# A nanobody against a Trichococcus Death-on-curing protein

The target was a Death-on-curing protein from Trichococcus, or possibly one domain of it.

Target sequence: MNYLTEEQLIQINARIIQKFTPQEIIGVREKEGLNAVVEAPKATAFGEDAYPTIFDKAAVLLLGIAGKQLFQNANKRTAIAATDIFLHINGYTATWEHDEYIAFVMDVVQRSEETTNDFDELKQDTSAKLQEKYKTKN

Its site combined a helical face, rich in isoleucine and bordered by polar side chains, with a neighbouring loop. The binder was a nanobody of 117 residues.

Starting design: QVQLQESGGGLVQPGGSLRLSCAASGFTIIDYPFRWYRQAPGEEREFVAFIYVKFDITNYADSVKGRFTISRDNGKNTLYLQMNSLKPEDTAVYFCVAEGPGGRESWGQGTQVTVSS

Structure prediction before any mutation:
């Protein structure tokens, strides 16, 4: 299992800003939160993975980045890119168009902001959708 | 359309080095993920290295980590695989693979690397 590092998340955020919104400030806003998001997919309970499938891990990563203000700017766009990259470095490729993926993430984030939603339900929905739309090529 | 052409393979002694190239046409290397795979006779393809140029993200198989380095020349639209400290176990056909729009993969023809005394 290949996990993204804090340094890689910072790099992804910086590249997004440089390419699309170069006037925005690049920087980490919440250092402890950044560490927590990177470590969350690796979490164990009672000697077993808290997030047993790669899609559970990807969903936790997506929601953790998108739902927090870890960076000065581009948190949602960073979540979109980082989750896709995480799946790719673990041998998965997307079967949906990129615009479909962006729309799905924006809907998930909006749902998380509109209510005090059950995190587990939203994570499960996200995991299931990612599993439907990503496949391994071997 | 999208085309990949590998080169730089050959015969080298153990401990030697080779640099493989993957020249891309029909799209820019910046916008898409790329992988190097290898396949020895009678074996399944094995992941070697990954690059997403846009984000400057690389990843390597444990078997090559520290010995192989993926790099690029955006001006030539070309990726490279620098292979150092080569071992007989590295003998294989090496493939460059791009993930294009809609998740479709484009494969090069492969280049043979042989590590032998």

No binding measurements entered this account; every structure and effect was a prediction. Each variant was made from the incumbent, the best design up to that point, and compared with it. Numbering runs sequentially along each chain.

At the outset, the binder's CDR2 lay across target I12, I16, A81, I85 and I89. Its CDR1 met target H88, and its CDR3 reached H88, T93 and K137.

## CDR2 and the helical face

The first variant changed K to M at position 54, in CDR2, where the lysine had only grazed target R15 and K19. The predictions suggested that this might render the binder far more potent, and it became the incumbent. The methionine packed against target K19 and F20, while its backbone hydrogen-bonded to R15. It probably helped by replacing a positive charge beside two others with a flexible nonpolar chain.

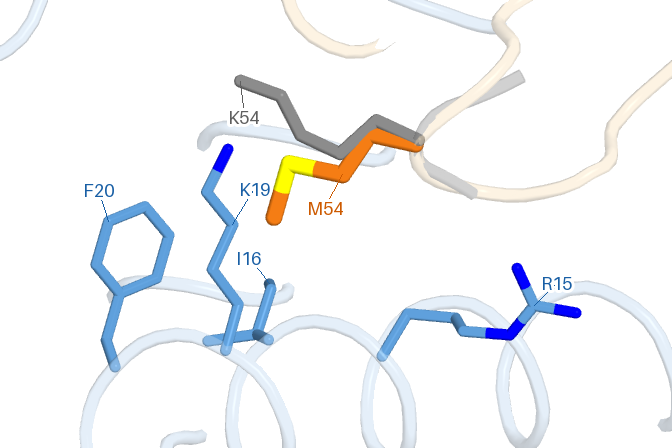
K to M at position 54 is shown near target R15, K19 and F20, with the old side chain gray, the new one orange and target residues blue. In every panel, a dashed line is a polar contact in that particular model; some don't hold up in repeat predictions, and the text doesn't count them.

The next variant combined P to S at position 33, in CDR1, with I to F at position 57, in CDR2. The proline had rested on target H88, and the isoleucine on Q8, I12 and I85. The model indicated severely impaired binding, and the pair was dropped. No reliable pose emerged, so lost proline rigidity and crowding by the phenyl ring remained conjectures.

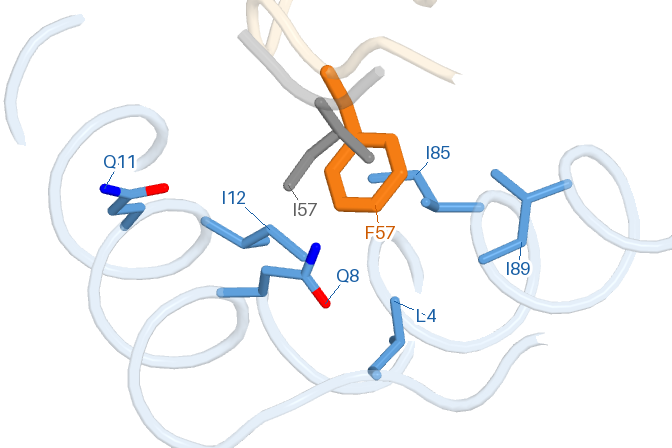
I to F at position 57 is shown among target Q8, I12, I85 and I89.

## The rim and the loop around target W96

I to T at position 30, in CDR1, came with P to A at position 101, in CDR3. The old residues had brushed target K19 and E97, respectively. Following these edits, the binder was predicted to bind more strongly, and both were kept. T30 still only skirted target K19, and A101 lay lightly against W96 and H98.

Elsewhere, binder G102 gained a backbone-to-backbone hydrogen bond with target W96, binder Y52 bonded to target D84, and binder F55 packed on target R15, although binder I57 left target Q8. Removing the proline may have let CDR3 settle against the target loop, but neither edit was tested alone.

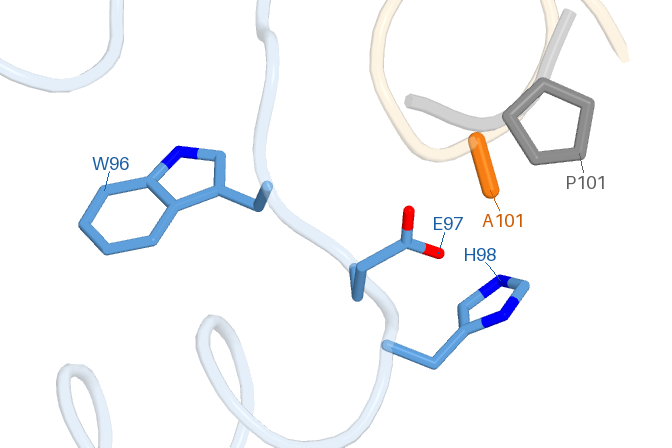
P to A at position 101 is shown beside target W96, E97 and H98.

F to Y at position 55 was paired with G to V at position 102. The phenylalanine had packed among target I12, R15, I16, A81 and I85, and the glycine had bonded to W96. The pair was expected to make the binder far less potent and was discarded. The tyrosine kept all that packing except against R15, but the valine had no steady contact. Binder E99 lost its hydrogen bond to target H88, and binder R104 its salt bridge to target E97. A displaced CDR3 seemed likely, though a hydroxyl in a nonpolar pocket could also have been costly.

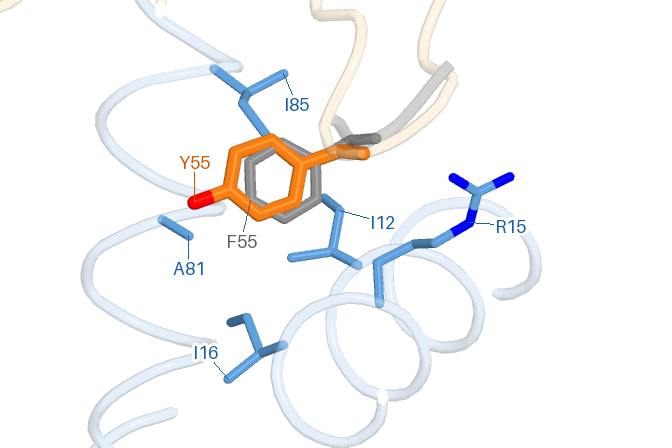
F to Y at position 55 is shown amid target I12, R15, I16, A81 and I85.

G to D at position 102 then altered the residue bonded to target W96 by itself. Modelled binding was greatly impaired, and the glycine stayed. The aspartate scarcely reached W96, and the links from binder Y52 to target D84 and binder R104 to target E97 disappeared. The close backbone approach probably depended on glycine's small size or conformational freedom.

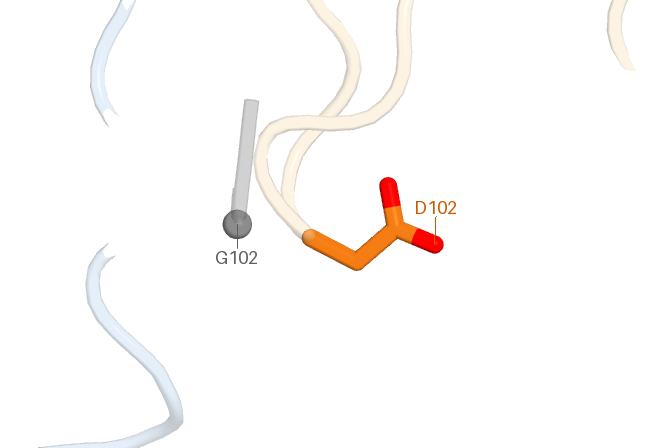
G to D at position 102 is shown with the old binder laid onto the new pose and no target residue near enough to draw.

## Around target I85 and H88

I to L at position 57 replaced a residue packed on target I12 and I85. After this edit, predicted binding was weaker, so the isoleucine remained. The leucine kept both partners and added Q8, so the contacts did not explain the loss. Isoleucine's branching near the backbone may have suited the local shape better.

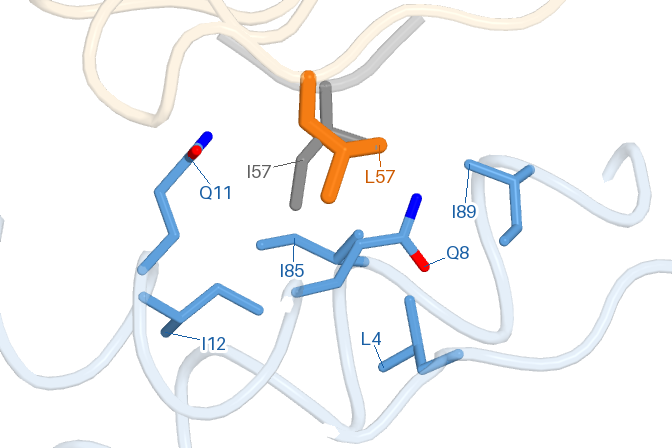
I to L at position 57 is shown near target Q8, I12 and I85.

N to S at position 59, in CDR2, accompanied E to K at position 99, in CDR3. The asparagine had packed on target I89 and bonded to its backbone, while the glutamate had hydrogen-bonded to H88, T93 and the backbone of A94. Computed potency fell steeply, and neither edit was kept. Both new residues preserved the packing but lost those hydrogen bonds. Binder R35 gained a bond to target H88, while binder Y52 lost its bond to target D84. Packing alone apparently could not replace the polar pairings.

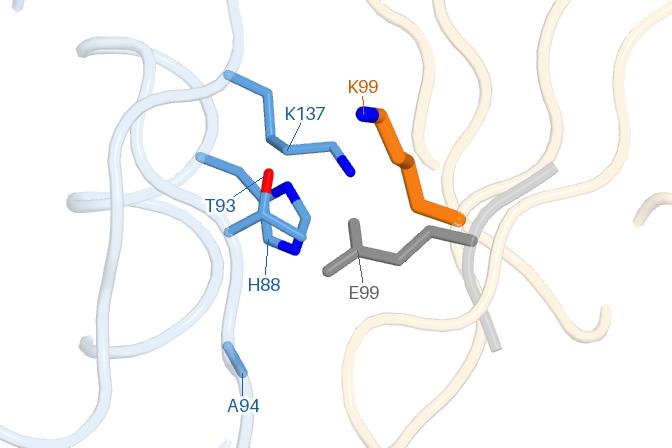
E to K at position 99 is shown with target H88, T93, A94 and K137.

## The polar borders

D to S at position 56 was combined with G to E at position 103. The CDR2 aspartate had lightly touched target Q11 and R15, and the CDR3 glycine had bonded backbone to backbone with A94. The model pointed to much poorer binding, and the incumbent stood. The serine bonded to target R15 and, through its backbone, to Q11. The glutamate packed on T95 without the A94 bond, and binder D31 lost its salt bridge to target K19. These losses may have outweighed the new bonds.

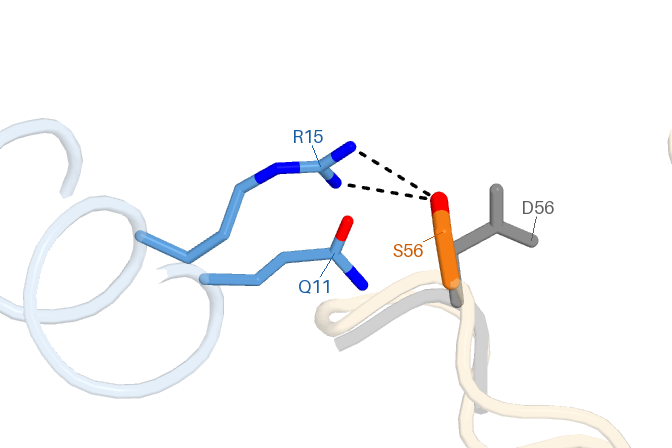
D to S at position 56 is shown beside target Q11 and R15.

R to K at position 35, in CDR1, came with E to Y at position 105, in CDR3. The arginine had bonded to the backbones of target H88 and Y92 and packed on K137, with which the glutamate formed a salt bridge. With these edits, the binder was expected to bind far more weakly, and they were dropped. The lysine kept the backbone bonds and engaged H88 further, but the tyrosine found no stable partner. Bonds from binder Y52 to target D84 and binder E99 to target H88 also vanished. Leaving K137 without its countercharge plausibly contributed.

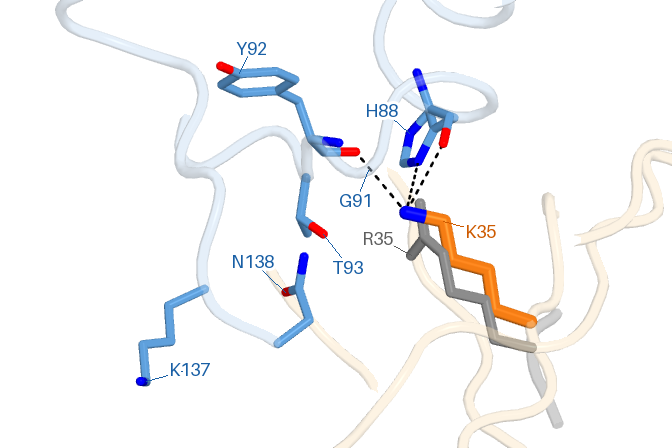
R to K at position 35 is shown near target H88, Y92 and K137.

M to Y at position 54 was tried with A to G at position 101. The methionine had packed on target K19 and F20, while the alanine had grazed W96 and H98. The pair left predicted potency about the same and was not adopted. The tyrosine packed on target R15 and K19 and gained a bond to the R15 backbone, and the glycine remained peripheral. The F20 contact and binder D31's salt bridge to target K19 were lost, so gains and losses may have cancelled.

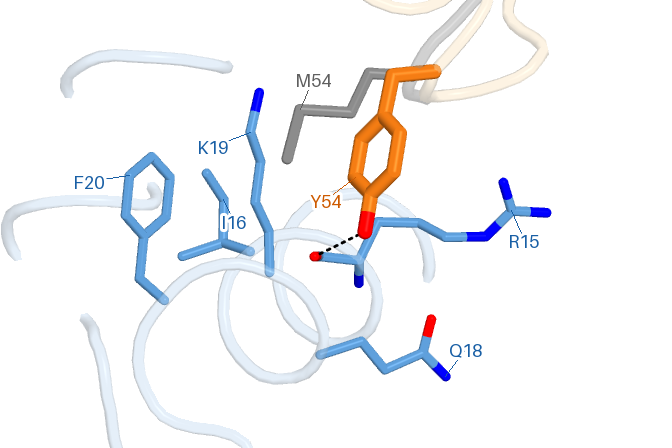
M to Y at position 54 is shown alongside target R15, K19 and F20.

N to D at position 59 was joined by E to R at position 99. The old residues had hydrogen-bonded to target I89 and to H88, T93 and A94, respectively. Modelled binding deteriorated sharply, and the pair was set aside. There was no trustworthy pose to inspect. In principle, aspartate could not donate a hydrogen bond as asparagine did, nor could arginine accept one as glutamate did.

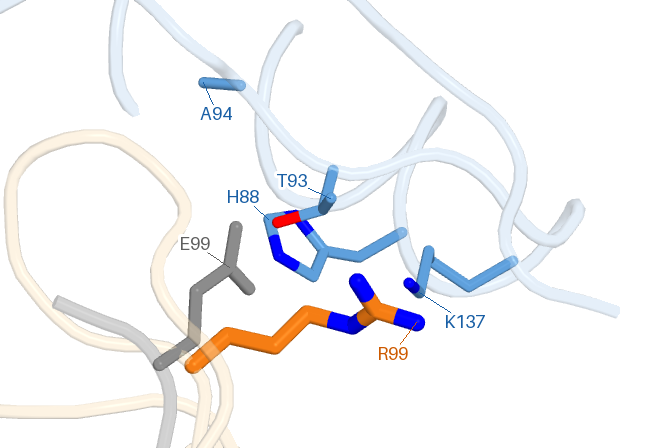
E to R at position 99 is shown near target H88, T93, A94 and K137.

## The nonpolar patch and the adjoining loop

F to I at position 55 replaced the ring seated among target I12, R15, I16, A81 and I85. Afterward the binder was predicted to bind much more weakly, so phenylalanine was retained. The isoleucine packed on target Q11, I12, R15 and I85 but missed I16 and A81. Binder I57 lost target I85, and binder N59 its bond to target I89. The smaller side chain probably underfilled the pocket and unsettled its neighbours.

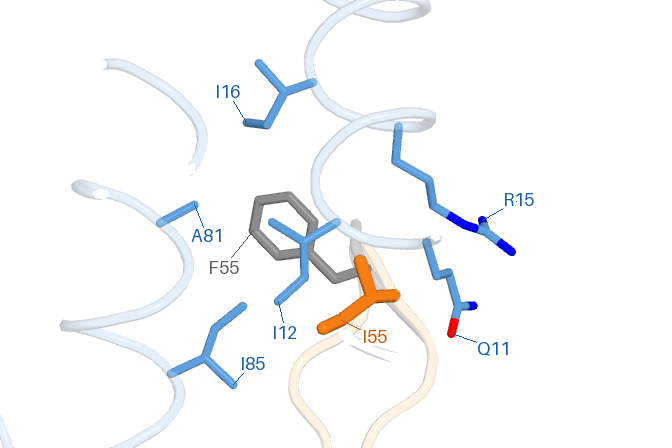
F to I at position 55 is shown among target I12, I16, A81 and I85.

Y to R at position 52, in CDR2, was combined with A to G at position 101. The tyrosine had bonded to target D84 and packed on I85, and the alanine had skimmed W96 and H98. The predictions suggested a more potent binder, and this variant became the incumbent. The arginine packed on I85 with no bond to D84, while the glycine just brushed W96. These contacts did not explain the gain. Longer-range attraction to D84 or a freer CDR3 was possible, but neither edit was isolated.

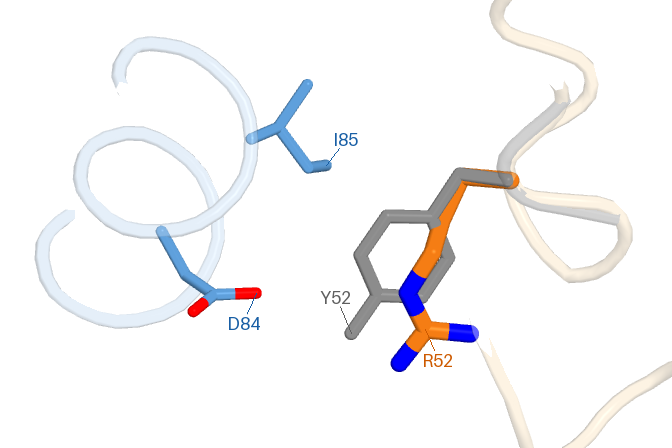
Y to R at position 52 is shown beside target D84 and I85.

G to N at position 102 came with G to A at position 103. The first glycine had bonded to the backbone of target W96, and the second now lay loosely by A94 and T95. The model indicated impaired binding, and both glycines stayed. The asparagine bonded to target E97, and the alanine bonded to the A94 backbone and packed on T95. However, the W96 bond and binder R104's salt bridge to E97 were lost, which probably cost more.

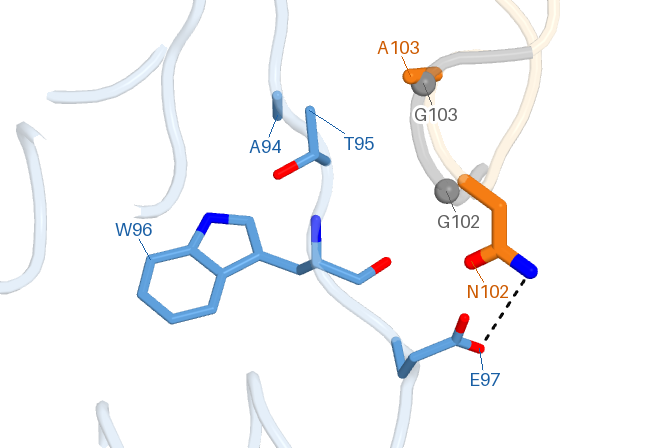
G to N at position 102 and G to A at position 103 are shown along target A94, T95, W96 and E97.

R to S at position 52 shortened the side chain resting on target I85. Following this edit, computed binding was far weaker, and arginine was kept. The serine still touched I85, binder M54 and I57 gained packing on target R15 and Q8, respectively, and binder R72 no longer lay near the like-charged target R15. None of this accounted for the decline. Since tyrosine had also served here, side-chain size may have mattered, perhaps along with charge.

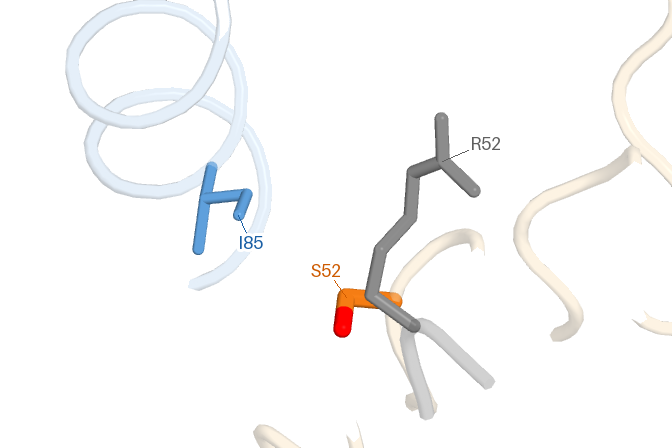
R to S at position 52 is shown against target I85.

G to I at position 102 was paired with E to G at position 105, replacing the partners of target W96 and K137. The pair was expected to lower potency greatly and was discarded. The isoleucine held no lasting contact, and the new glycine hardly reached K137. Binder E99 lost its bond to target H88, and binder R104 its salt bridge to target E97, suggesting that CDR3 had loosened broadly.

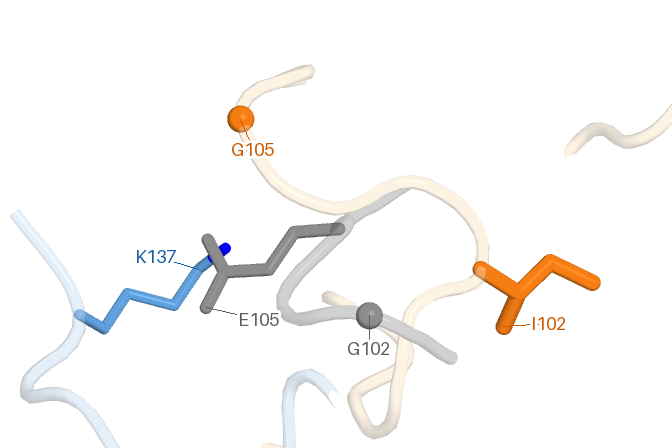
G to I at position 102 and E to G at position 105 are shown with target K137, the old binder laid onto the new pose.

M to F at position 54 accompanied E to I at position 99. The methionine had packed on target K19 and F20, and the glutamate had bonded to H88 and the A94 backbone. Modelled binding was much worse, and the incumbent was unchanged. No dependable pose was found. Losing the glutamate's hydrogen bonds was a plausible cause, since an aromatic residue had been tolerated at position 54, but the edits were not separated.

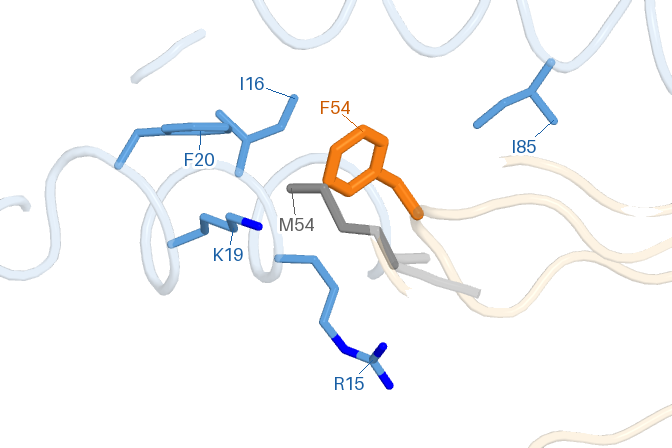
M to F at position 54 is shown near target R15, K19 and F20, with the variant laid onto the earlier design's pose.

## The whole interface

The best design carried I to T at position 30, Y to R at position 52, K to M at position 54 and P to G at position 101, the last by way of alanine. It was predicted to bind far better than the starting design, with a confidently modelled interface.

Final design: QVQLQESGGGLVQPGGSLRLSCAASGFTITDYPFRWYRQAPGEEREFVAFIRVMFDITNYADSVKGRFTISRDNGKNTLYLQMNSLKPEDTAVYFCVAEGGGGRESWGQGTQVTVSS

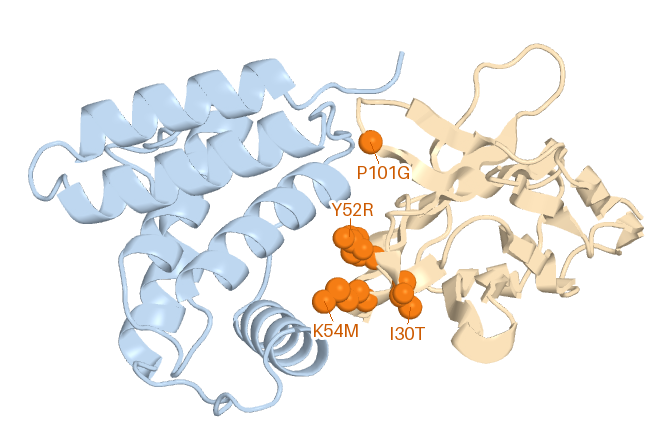
The final complex is shown with the target pale blue, the binder pale orange and side chains that differ from the start as orange spheres.

On the helical face, the predictions favored phenylalanine at binder position 55 to fill the nonpolar pocket, isoleucine at 57 against target I12 and I85, and a large residue, best arginine among those tried, at 52. Position 54 suited an uncharged residue such as methionine beside target R15 and K19. Binder P33 and F50 packed on target H88, and binder R35 bonded to its backbone.

Along the target loop, they favored glycine at binder position 102 for backbone pairing with W96 and, on evidence from paired edits only, a small residue at 101 and glutamate at 99 for hydrogen bonding to H88. Salt bridges from binder D31, R104 and E105 to target K19, E97 and K137 lined the border. The predictions argued against lysine at binder position 54, shrinking 52 or 55, adding a side chain at 102, and giving up the acids at 99 and 105.